The target was an alpha/beta fold hydrolase. Its site combined loops bearing tryptophans and charged side chains with an adjacent helical surface presenting proline, arginine and methionine.

Target sequence: MKEEYKKWYSPTLGKDMEMLVYGHYGTPLIIFPTTLGRFYESRDFKLIESARHLVNEGKVKIYCPDTINDLSWYNKGIHPADRVKNHIVFEQFIKDEVVDAIRHEYGIDKVAVGGASFGGYSAANFAFKNPHLVSHLISMSGSFDIRSFMDGHYDDNVYFNNPVDYLHNSDNPELWNLKITLGYGEWDICKDANLALSNILSSKNIPHWLDERRWAEHDWPLWRMMFPDYISKL

Starting design, an 82-residue minibinder: FEDYGLEELFSEESLEEIEEFLEYLEEQIEQYIENGDGEQFINIMFRFAQRMASRQKNKDNAEAAAKLFPFLLEKAAEVLSR

In silico complex, binder last:
């Protein structure tokens, strides 16, 4: 399986950023790490290995960028308002330095995005805010309400980065073209989060696949089972 | 199934779900072992056995769990020996 390592100075973030890239051809897919995971997390937990055959046959090209979650959502040393502002800067980095680079390299308008757990939030928030840039959303055991990171703080930046809040009022026509997959386990701690998001999507007649896997928990074995299934539909 | 007395302890509907779980076990257990997640799969089998036993409307729910879980462990060992 082809693997490339990339490191560059991000003018948007003002620091060096790292990324792993897998494959040679196919639908470009950005996979966001979980919680405090790094750009190598999907390699180390064998999520990438679960899709080896799809990567090798040119179905998908997978991009695993690093995050700044330690400087944003998980930074308890800064005010909650600044946590969400730092996330907005991270999304600008993804848009300008990852998505735009892929679009220009391949001459395409849209990419796929996905991730597990908090990576599902990162992918969903990006996709719902930028449906003109995203063809597919693949969320595996995602969560979609970041108010727990806010210590009771709430402002417009929180609202516009909280899918369970803003999606009710979203009317961008491209949302109805987004191919949405919400995978979760029957025994998953994020089950209710996925049902809640599905209810919002259904109330707006936004097509999506709500895929419950029986007997499964919030863990990498579930995500390794889901990932090749979801990639095969790209 | 007969060697463990499961047909006496579980409804036909429950036995059908147990068969579906055995198919899942056969498809997935090697992945769990290969990735170092074997203990997690044992916990899944235990949780499944307890869930199936708790659905039985009889006084022997503890017996149902006590028979189903070793049966699942035996099937797991059988698959891994292939």
């Amino acid at each position: 399986m082809k693997e490339e390592y990339k490191k560059w100075y991000s003018p948007t973030l003002g620091k060096d950023m790292e990324m792993l890239v897998y494959g040679h051809y196919g639908t470009p897919l950005i996979i966001f790490p979980t919680t405090l995971g790094r750009f190598y997390e999907s390699r180390d937990f064998k999520l990438i290995e679960s899709a080896r055959h799809l990567v090798n046959e040119g179905k998908v090209k997978i991009y695993c960028p690093d995050t700044i979650n330690d400087l944003s959502w998980y930074n308890k040393g800064i005010h909650p308002a600044d946590r969400v502002k730092n996330h907005i800067v991270f999304e600008q980095f993804i848009k300008d330095e990852v998505v735009d680079a892929i679009r220009h390299e391949y001459g395409i308008d849209k990419v796929a995005v996905g991730g597990a757990s908090f990576g599902g939030y990162s992918a969903a928030n990006f996709a719902f805010k930028n449906p003109h840039l995203v063809s597919h959303l693949i969320s595996m055991s995602g969560s979609f309400d970041i108010r727990s990171f806010m210590d009771g703080h709430y402002d417009d930046n929180v609202y516009f980065n909280n899918p369970v809040d803003y999606l009710h009022n979203s009317d961008n026509p491209e949302l109805w073209n987004l191919k949405i997959t919400l995978g979760y386990g029957e025994w998953d701690i994020c089950k209710d989060a996925n049902l809640a998001l599905s209810n919002i999507l259904s109330s707006k007649n936004i097509p999506h696949w709500l895929d419950e896997r029986r007997w499964a928990e919030h863990d990498w074995p579930l995500w390794r089972m889901m990932f090749p299934d979801y990639i095969s539909k790209l | 199934f007969e060697d463990y007395g499961l047909e006496e302890l579980f409804s036909e509907e429950s036995l059908e779900e147990i068969e579906e779980f055995l198919e899942y076990l056969e498809e997935q257990i090697e992945q769990y072992i290969e990735n170092g997640d074997g203990e997690q799969f044992i916990n899944i089998m235990f949780r499944f056995a307890q869930r199936m036993a708790s659905r039985q409307k009889n006084k022997d729910n503890a017996e149902a769990a006590a028979k189903l879980f070793p049966f699942l462990l035996e099937k797991a060992a059988e698959v891994l020996s292939r």

All structures and binding effects described here were predicted by computation, and none was measured.

At the start, the binder's first helix set Glu20 against target Arg214, Phe21 and Tyr24 against target Trp215, and Gln28 against target Met225. Its second helix supplied salt bridges from Asp37, Arg47 and Arg51 to target Arg224, Glu217 and Glu186, respectively. Each round made substitutions in the parent, meaning the best design up to that point, and was judged against it.

Round 1 combined p.Gln40Ser + p.Asn61Gln. Binder Gln40, on the second helix, had hydrogen-bonded to target Asp219, while Asn61, on the third, had no lasting contact with the target. Predicted affinity was higher, and the variant became the parent. Ser40 kept the hydrogen bond with a shorter side chain and Gln61 stayed off the interface, so the contacts neither explained the gain nor assigned it to either substitution.

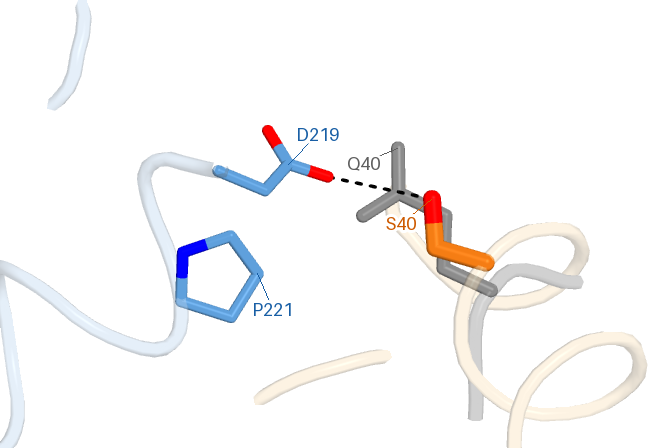
The p.Gln40Ser substitution, with the old side chain in gray, the new one in orange, and target Asp219 and Pro221 in blue. The close-ups each come from a single predicted structure, whose polar contacts are dashed; the description keeps to bonds found in a majority of the models.

Round 2 introduced p.Asp37Tyr on the second helix. The aspartate had rested on target Pro221 and paired with Arg224, though it also lay near the like charge of target Asp219. The substitution was computed to be unfavorable. The variant could not be placed reliably on the target, but losing the charge that complemented the arginine was a plausible cause.

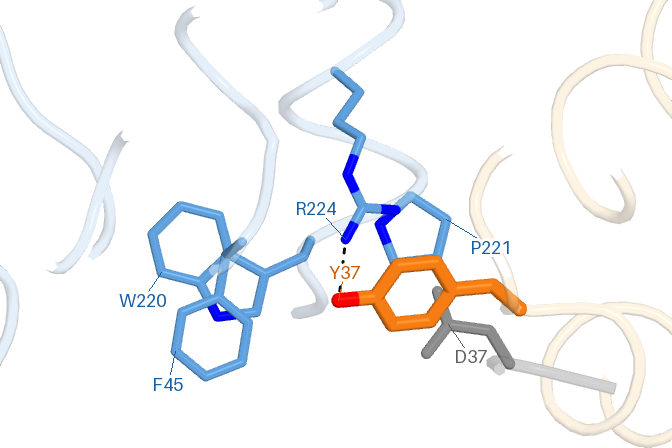
Binder p.Asp37Tyr beside target Phe45, Trp220, Pro221 and Arg224.

In round 3, p.Phe48His replaced a second-helix ring that had leaned on target Trp215. The variant was expected to be a much stronger binder and was carried forward. His48 only grazed target Trp187 and Trp215. Elsewhere, binder Glu17 gained a salt bridge to target Arg214, and binder Gln28 and Gln31 settled against target Met225, while binder Tyr32 left target Pro221 and binder Arg51 lost its bridge to target Glu186. The smaller, more polar ring may have let the first helix seat better.

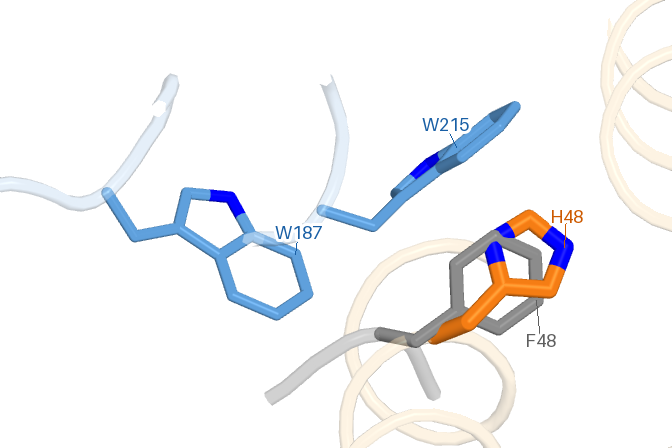
Binder p.Phe48His with target Trp187 and Trp215.

Round 4 tested p.Ile44Trp, at a second-helix position that had only brushed target Trp187 and Trp215. Predicted affinity was far lower. Trp44 hydrogen-bonded to the backbone of target Trp215, but binder Asp37 and Ser40 came away from target Pro221, and binder Gln31 from target Met225. The bulky indole probably made room for itself at the expense of packing on the target's helix.

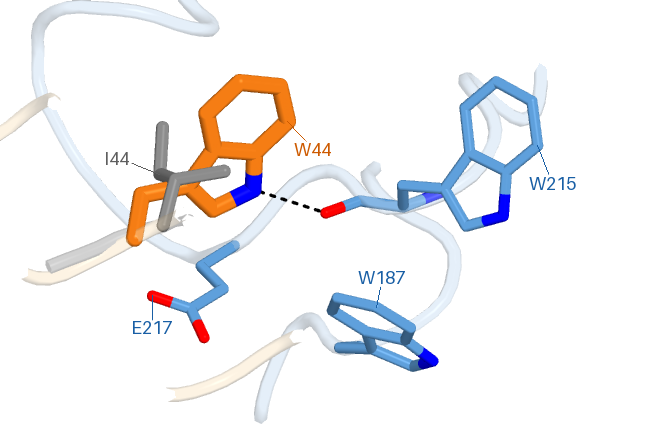
Binder p.Ile44Trp near target Trp187, Trp215 and Glu217, with the parent superposed on the new pose.

Round 5 made p.Asp37Val, exchanging the carboxylate that met target Pro221 and Arg224 for a small branched hydrocarbon. This was predicted to be very harmful. No dependable binding arrangement emerged. Valine could not pair with the arginine, and its modest helix propensity may have added to the cost.

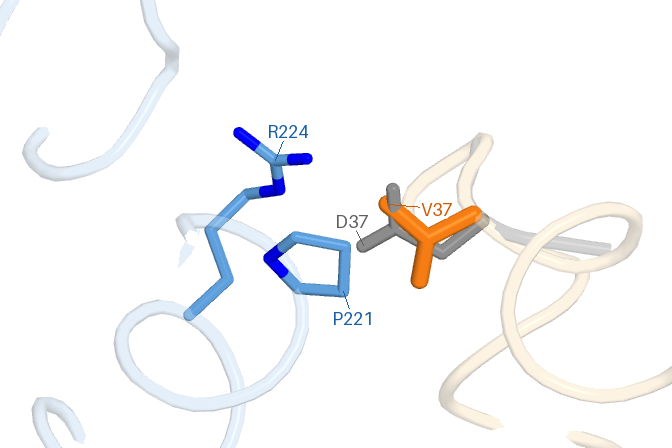
Binder p.Asp37Val overlaid on the parent's pose, with target Pro221 and Arg224.

With p.Asp37Leu, round 6 put a longer, helix-friendly hydrocarbon in place of the same partner of target Pro221 and Arg224. The variant was expected to be a much weaker binder, and its position on the target was again uncertain. Since leucine suits helices well, the missing carboxylate looked a better explanation than helix stability.

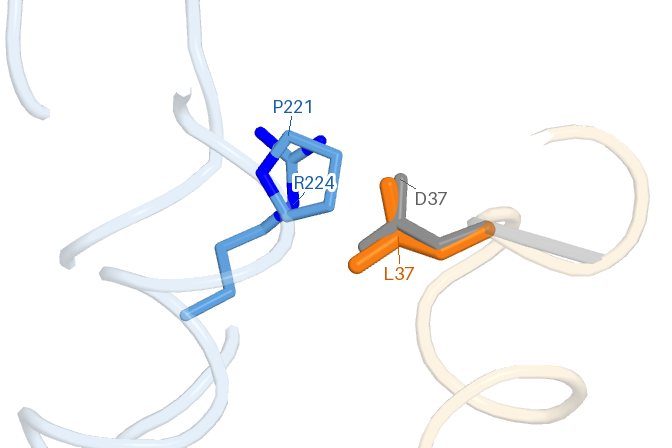
Binder p.Asp37Leu placed on the parent's pose, next to target Pro221 and Arg224.

Round 7 paired p.Gln28Tyr + p.His48Phe. Binder Gln28 had lain against target Met225, and His48 had skimmed target Trp187 and Trp215. The pair was computed to be strongly unfavorable. Tyr28 still met the methionine and Phe48 returned to target Trp215, but binder Glu17 lost target Arg214, and binder Gln31 and Tyr32 lost target Met225. This largely undid the rearrangement of round 3, casting suspicion on the phenylalanine, although the tyrosine's share could not be separated.

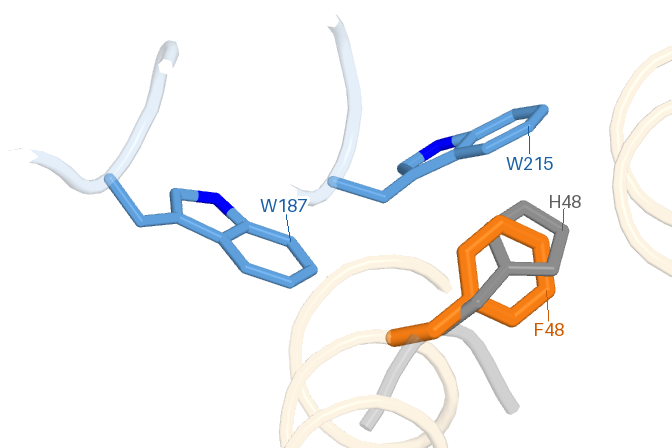
Binder p.His48Phe alongside target Trp187 and Trp215.

In round 8, p.Phe21Val shortened a first-helix side chain that had rested on target Trp215. Predicted affinity was much lower. Val21 still touched the tryptophan, and binder His48 pressed more closely on target Trp187 and Trp215, but binder Glu17 and Glu20 both lost their salt bridges to target Arg214. The broad phenyl ring had probably held the helix in a position that let those glutamates reach the arginine.

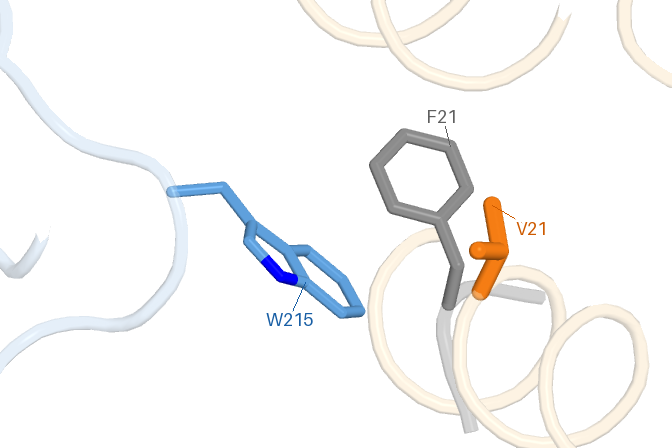
Binder p.Phe21Val against target Trp215.

Round 9 tried p.Asp37Ser, putting a small hydroxyl where the aspartate had engaged target Pro221 and Arg224. It was expected to reduce affinity. Ser37 hydrogen-bonded to target Arg224 and touched target Phe45, while binder Tyr24 and Glu27 replaced Gln28 and Gln31 on target Met225. A neutral hydrogen bond apparently made an incomplete replacement for the salt bridge.

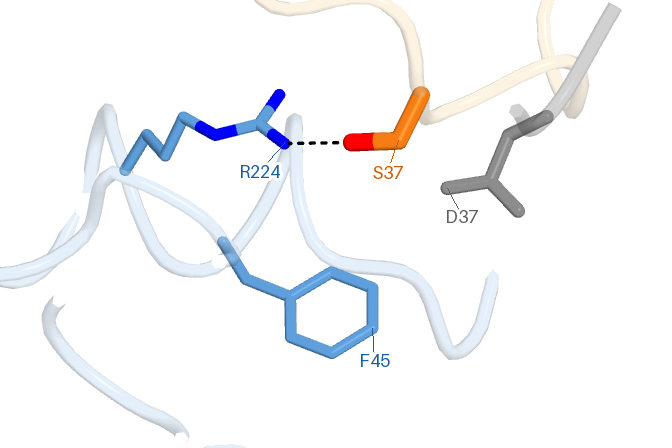
Binder p.Asp37Ser with target Phe45 and Arg224, the parent superposed on the new pose.

Round 10 brought p.Gln28Arg to the first helix, where the glutamine had contacted target Met225. The substitution was predicted to be harmless but offered no clear gain, so the parent stayed. Arg28 kept the methionine contact and formed a salt bridge with target Asp229, while also approaching target Arg213. The new attraction and repulsion may have roughly cancelled.

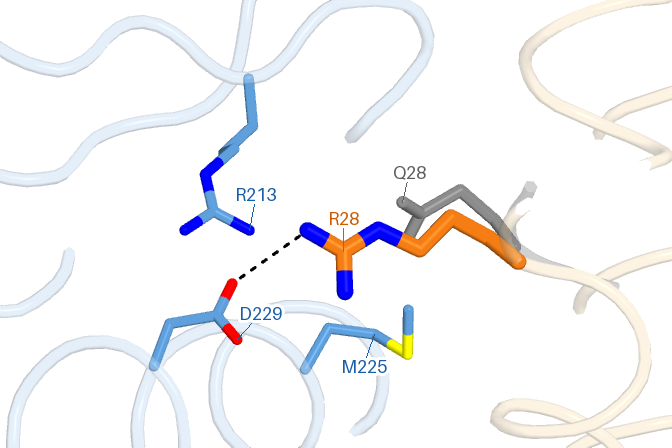
Binder p.Gln28Arg among target Arg213, Met225 and Asp229.

Round 11 examined p.Arg51Met on the second helix, where the arginine had lain along target Trp187. This was computed to be highly unfavorable. Met51 still covered the tryptophan, yet binder Glu17 parted from target Arg214, and binder Gln28 and Gln31 from target Met225. Nonpolar contact alone seemed insufficient. A positive charge may have mattered beside the indole and the nearby target Glu186, even though the parent had no steady salt bridge there.

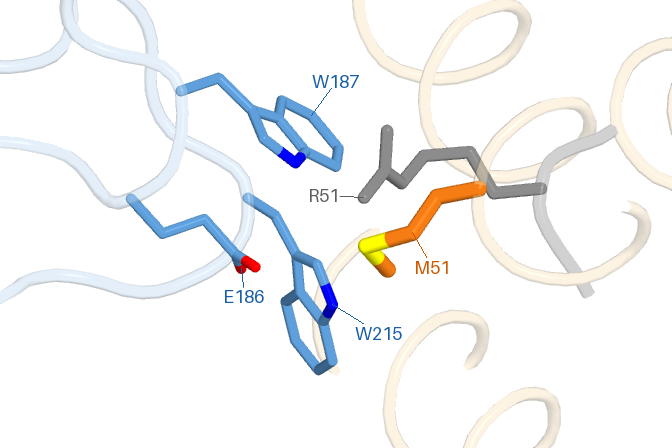
Binder p.Arg51Met near target Glu186, Trp187 and Trp215.

Round 12 joined p.Asp37Glu + p.Arg51Lys, changing the binder residues that had met target Pro221 and Arg224 at one end of the site and Trp187 at the other. Predicted affinity was about the same, and neither substitution was kept. Glu37 preserved the aspartate's contacts, though close to the negative charge of target Asp219, while Lys51 lay on target Trp187 and bridged to Glu186. Conserving both charges probably sufficed, although opposing effects could not be excluded.

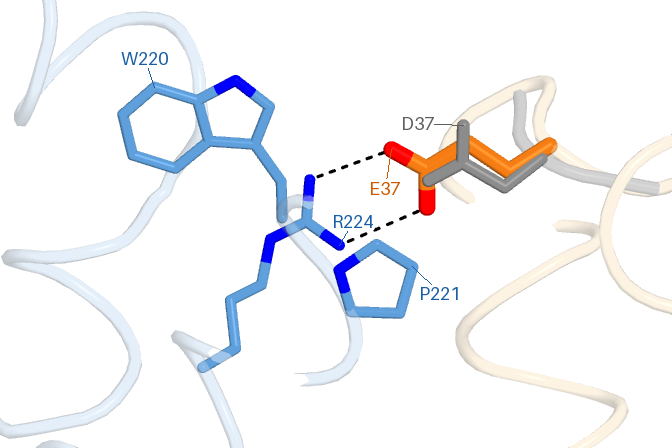
Binder p.Asp37Glu with target Trp220, Pro221 and Arg224, the parent overlaid on the new pose.

In round 13 the substitutions were p.Glu20Asp + p.Ile44Arg. Binder Glu20 had formed a salt bridge with target Arg214, and Ile44 had made glancing contact with target Trp187 and Trp215. Together they were expected to reduce affinity sharply. The model gave no trustworthy placement from which to read contacts. The shorter acid might have fallen short of its partner, or the long, charged arginine might have fitted poorly, but neither was tested alone.

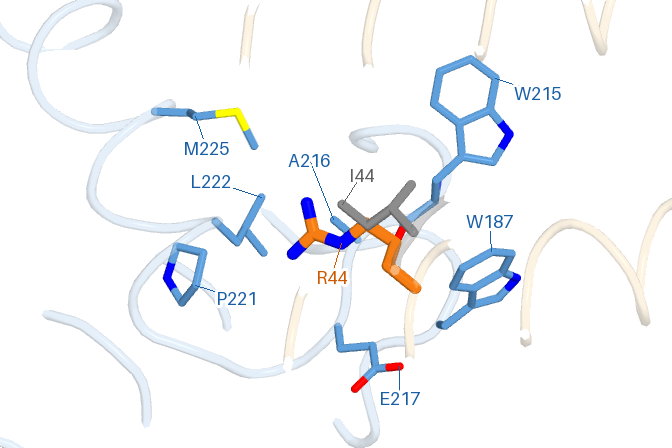
Binder p.Ile44Arg amid target Trp187, Trp215, Ala216, Glu217, Pro221, Leu222 and Met225.

Round 14 applied p.Gln28Asn, trimming a methylene from the first-helix amide that sat on target Met225. This was predicted to be helpful, and the variant became the parent. Asn28 retained the methionine contact, and binder Glu20 now also rested on target Trp215. The shorter side chain may have allowed the helix to lie more snugly against the site.

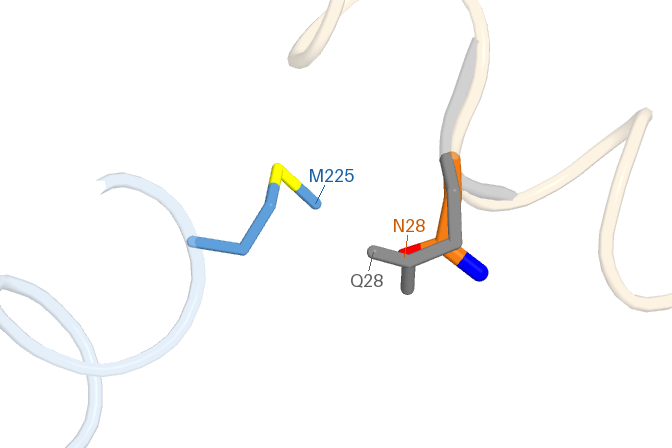
Binder p.Gln28Asn next to target Met225.

Round 15 made p.Ile44Trp in the Asn28 parent, whose isoleucine still only brushed target Trp187 and Trp215. The variant was expected to be a weaker binder and was set aside. This time Trp44 lodged against target Ala216, Glu217, Pro221 and Leu222, while binder Arg47 lost its contact with target Trp187. As in round 4, the large ring seemed to gain its own contacts by disturbing more useful ones.

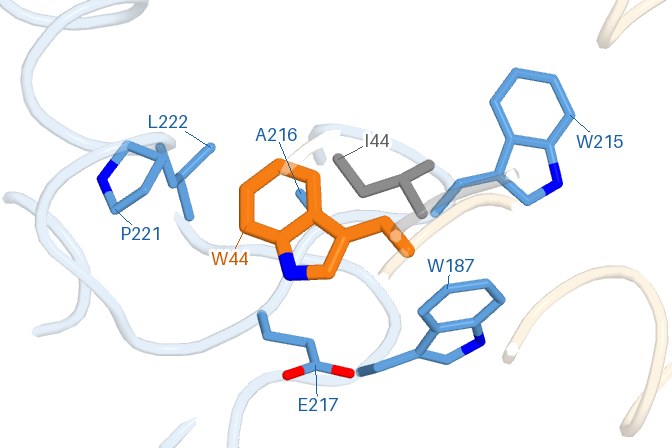
Binder p.Ile44Trp with target Trp187, Trp215, Ala216, Glu217, Pro221 and Leu222.

The best design overall came from round 14 and carried p.Gln28Asn + p.Gln40Ser + p.Phe48His + p.Asn61Gln. Its predicted affinity was far higher than that of the starting design, and its interface was modelled with confidence.

Final sequence: FEDYGLEELFSEESLEEIEEFLEYLEENIEQYIENGDGESFINIMFRHAQRMASRQKNKDQAEAAAKLFPFLLEKAAEVLSR

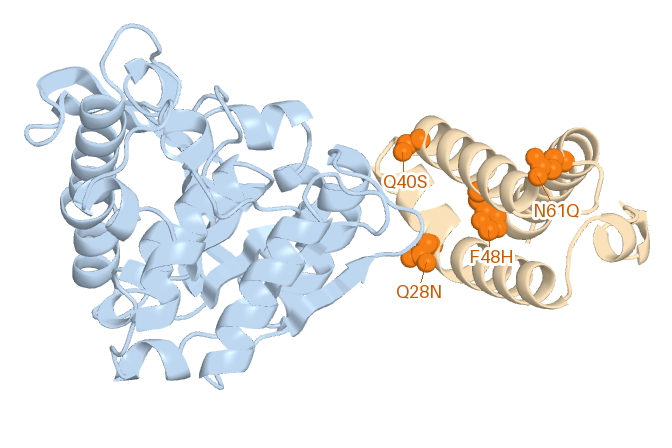
The whole final complex, with the target in pale blue, the binder in pale orange and the side chains that differ from the start as orange spheres.

Taken together, the predictions favored a binder that met this target's arginines with acids and its tryptophans with aromatic or long cationic side chains. On the first helix, Glu17 and Glu20 paired with target Arg214, Phe21 and Tyr24 covered target Trp215, and Asn28, Gln31 and Tyr32 gathered around target Met225. At binder position 28, a short amide was preferred to glutamine or arginine.

On the second helix, position 37 called for a carboxylate facing target Arg224, and position 51 for a positive side chain along target Trp187, with glutamate and lysine tolerated there as a pair. Binder Arg47 linked target Trp187 and Glu217, Ser40 lay on target Pro221, and the lightly touching binder residues Ile44 and His48 fared better than the bulkier alternatives tried. The predictions argued against neutralizing binder position 37 or 51, shrinking the ring at 21 to valine, or putting tryptophan at 44 or phenylalanine at 48, where extra local contact came with lower computed affinity.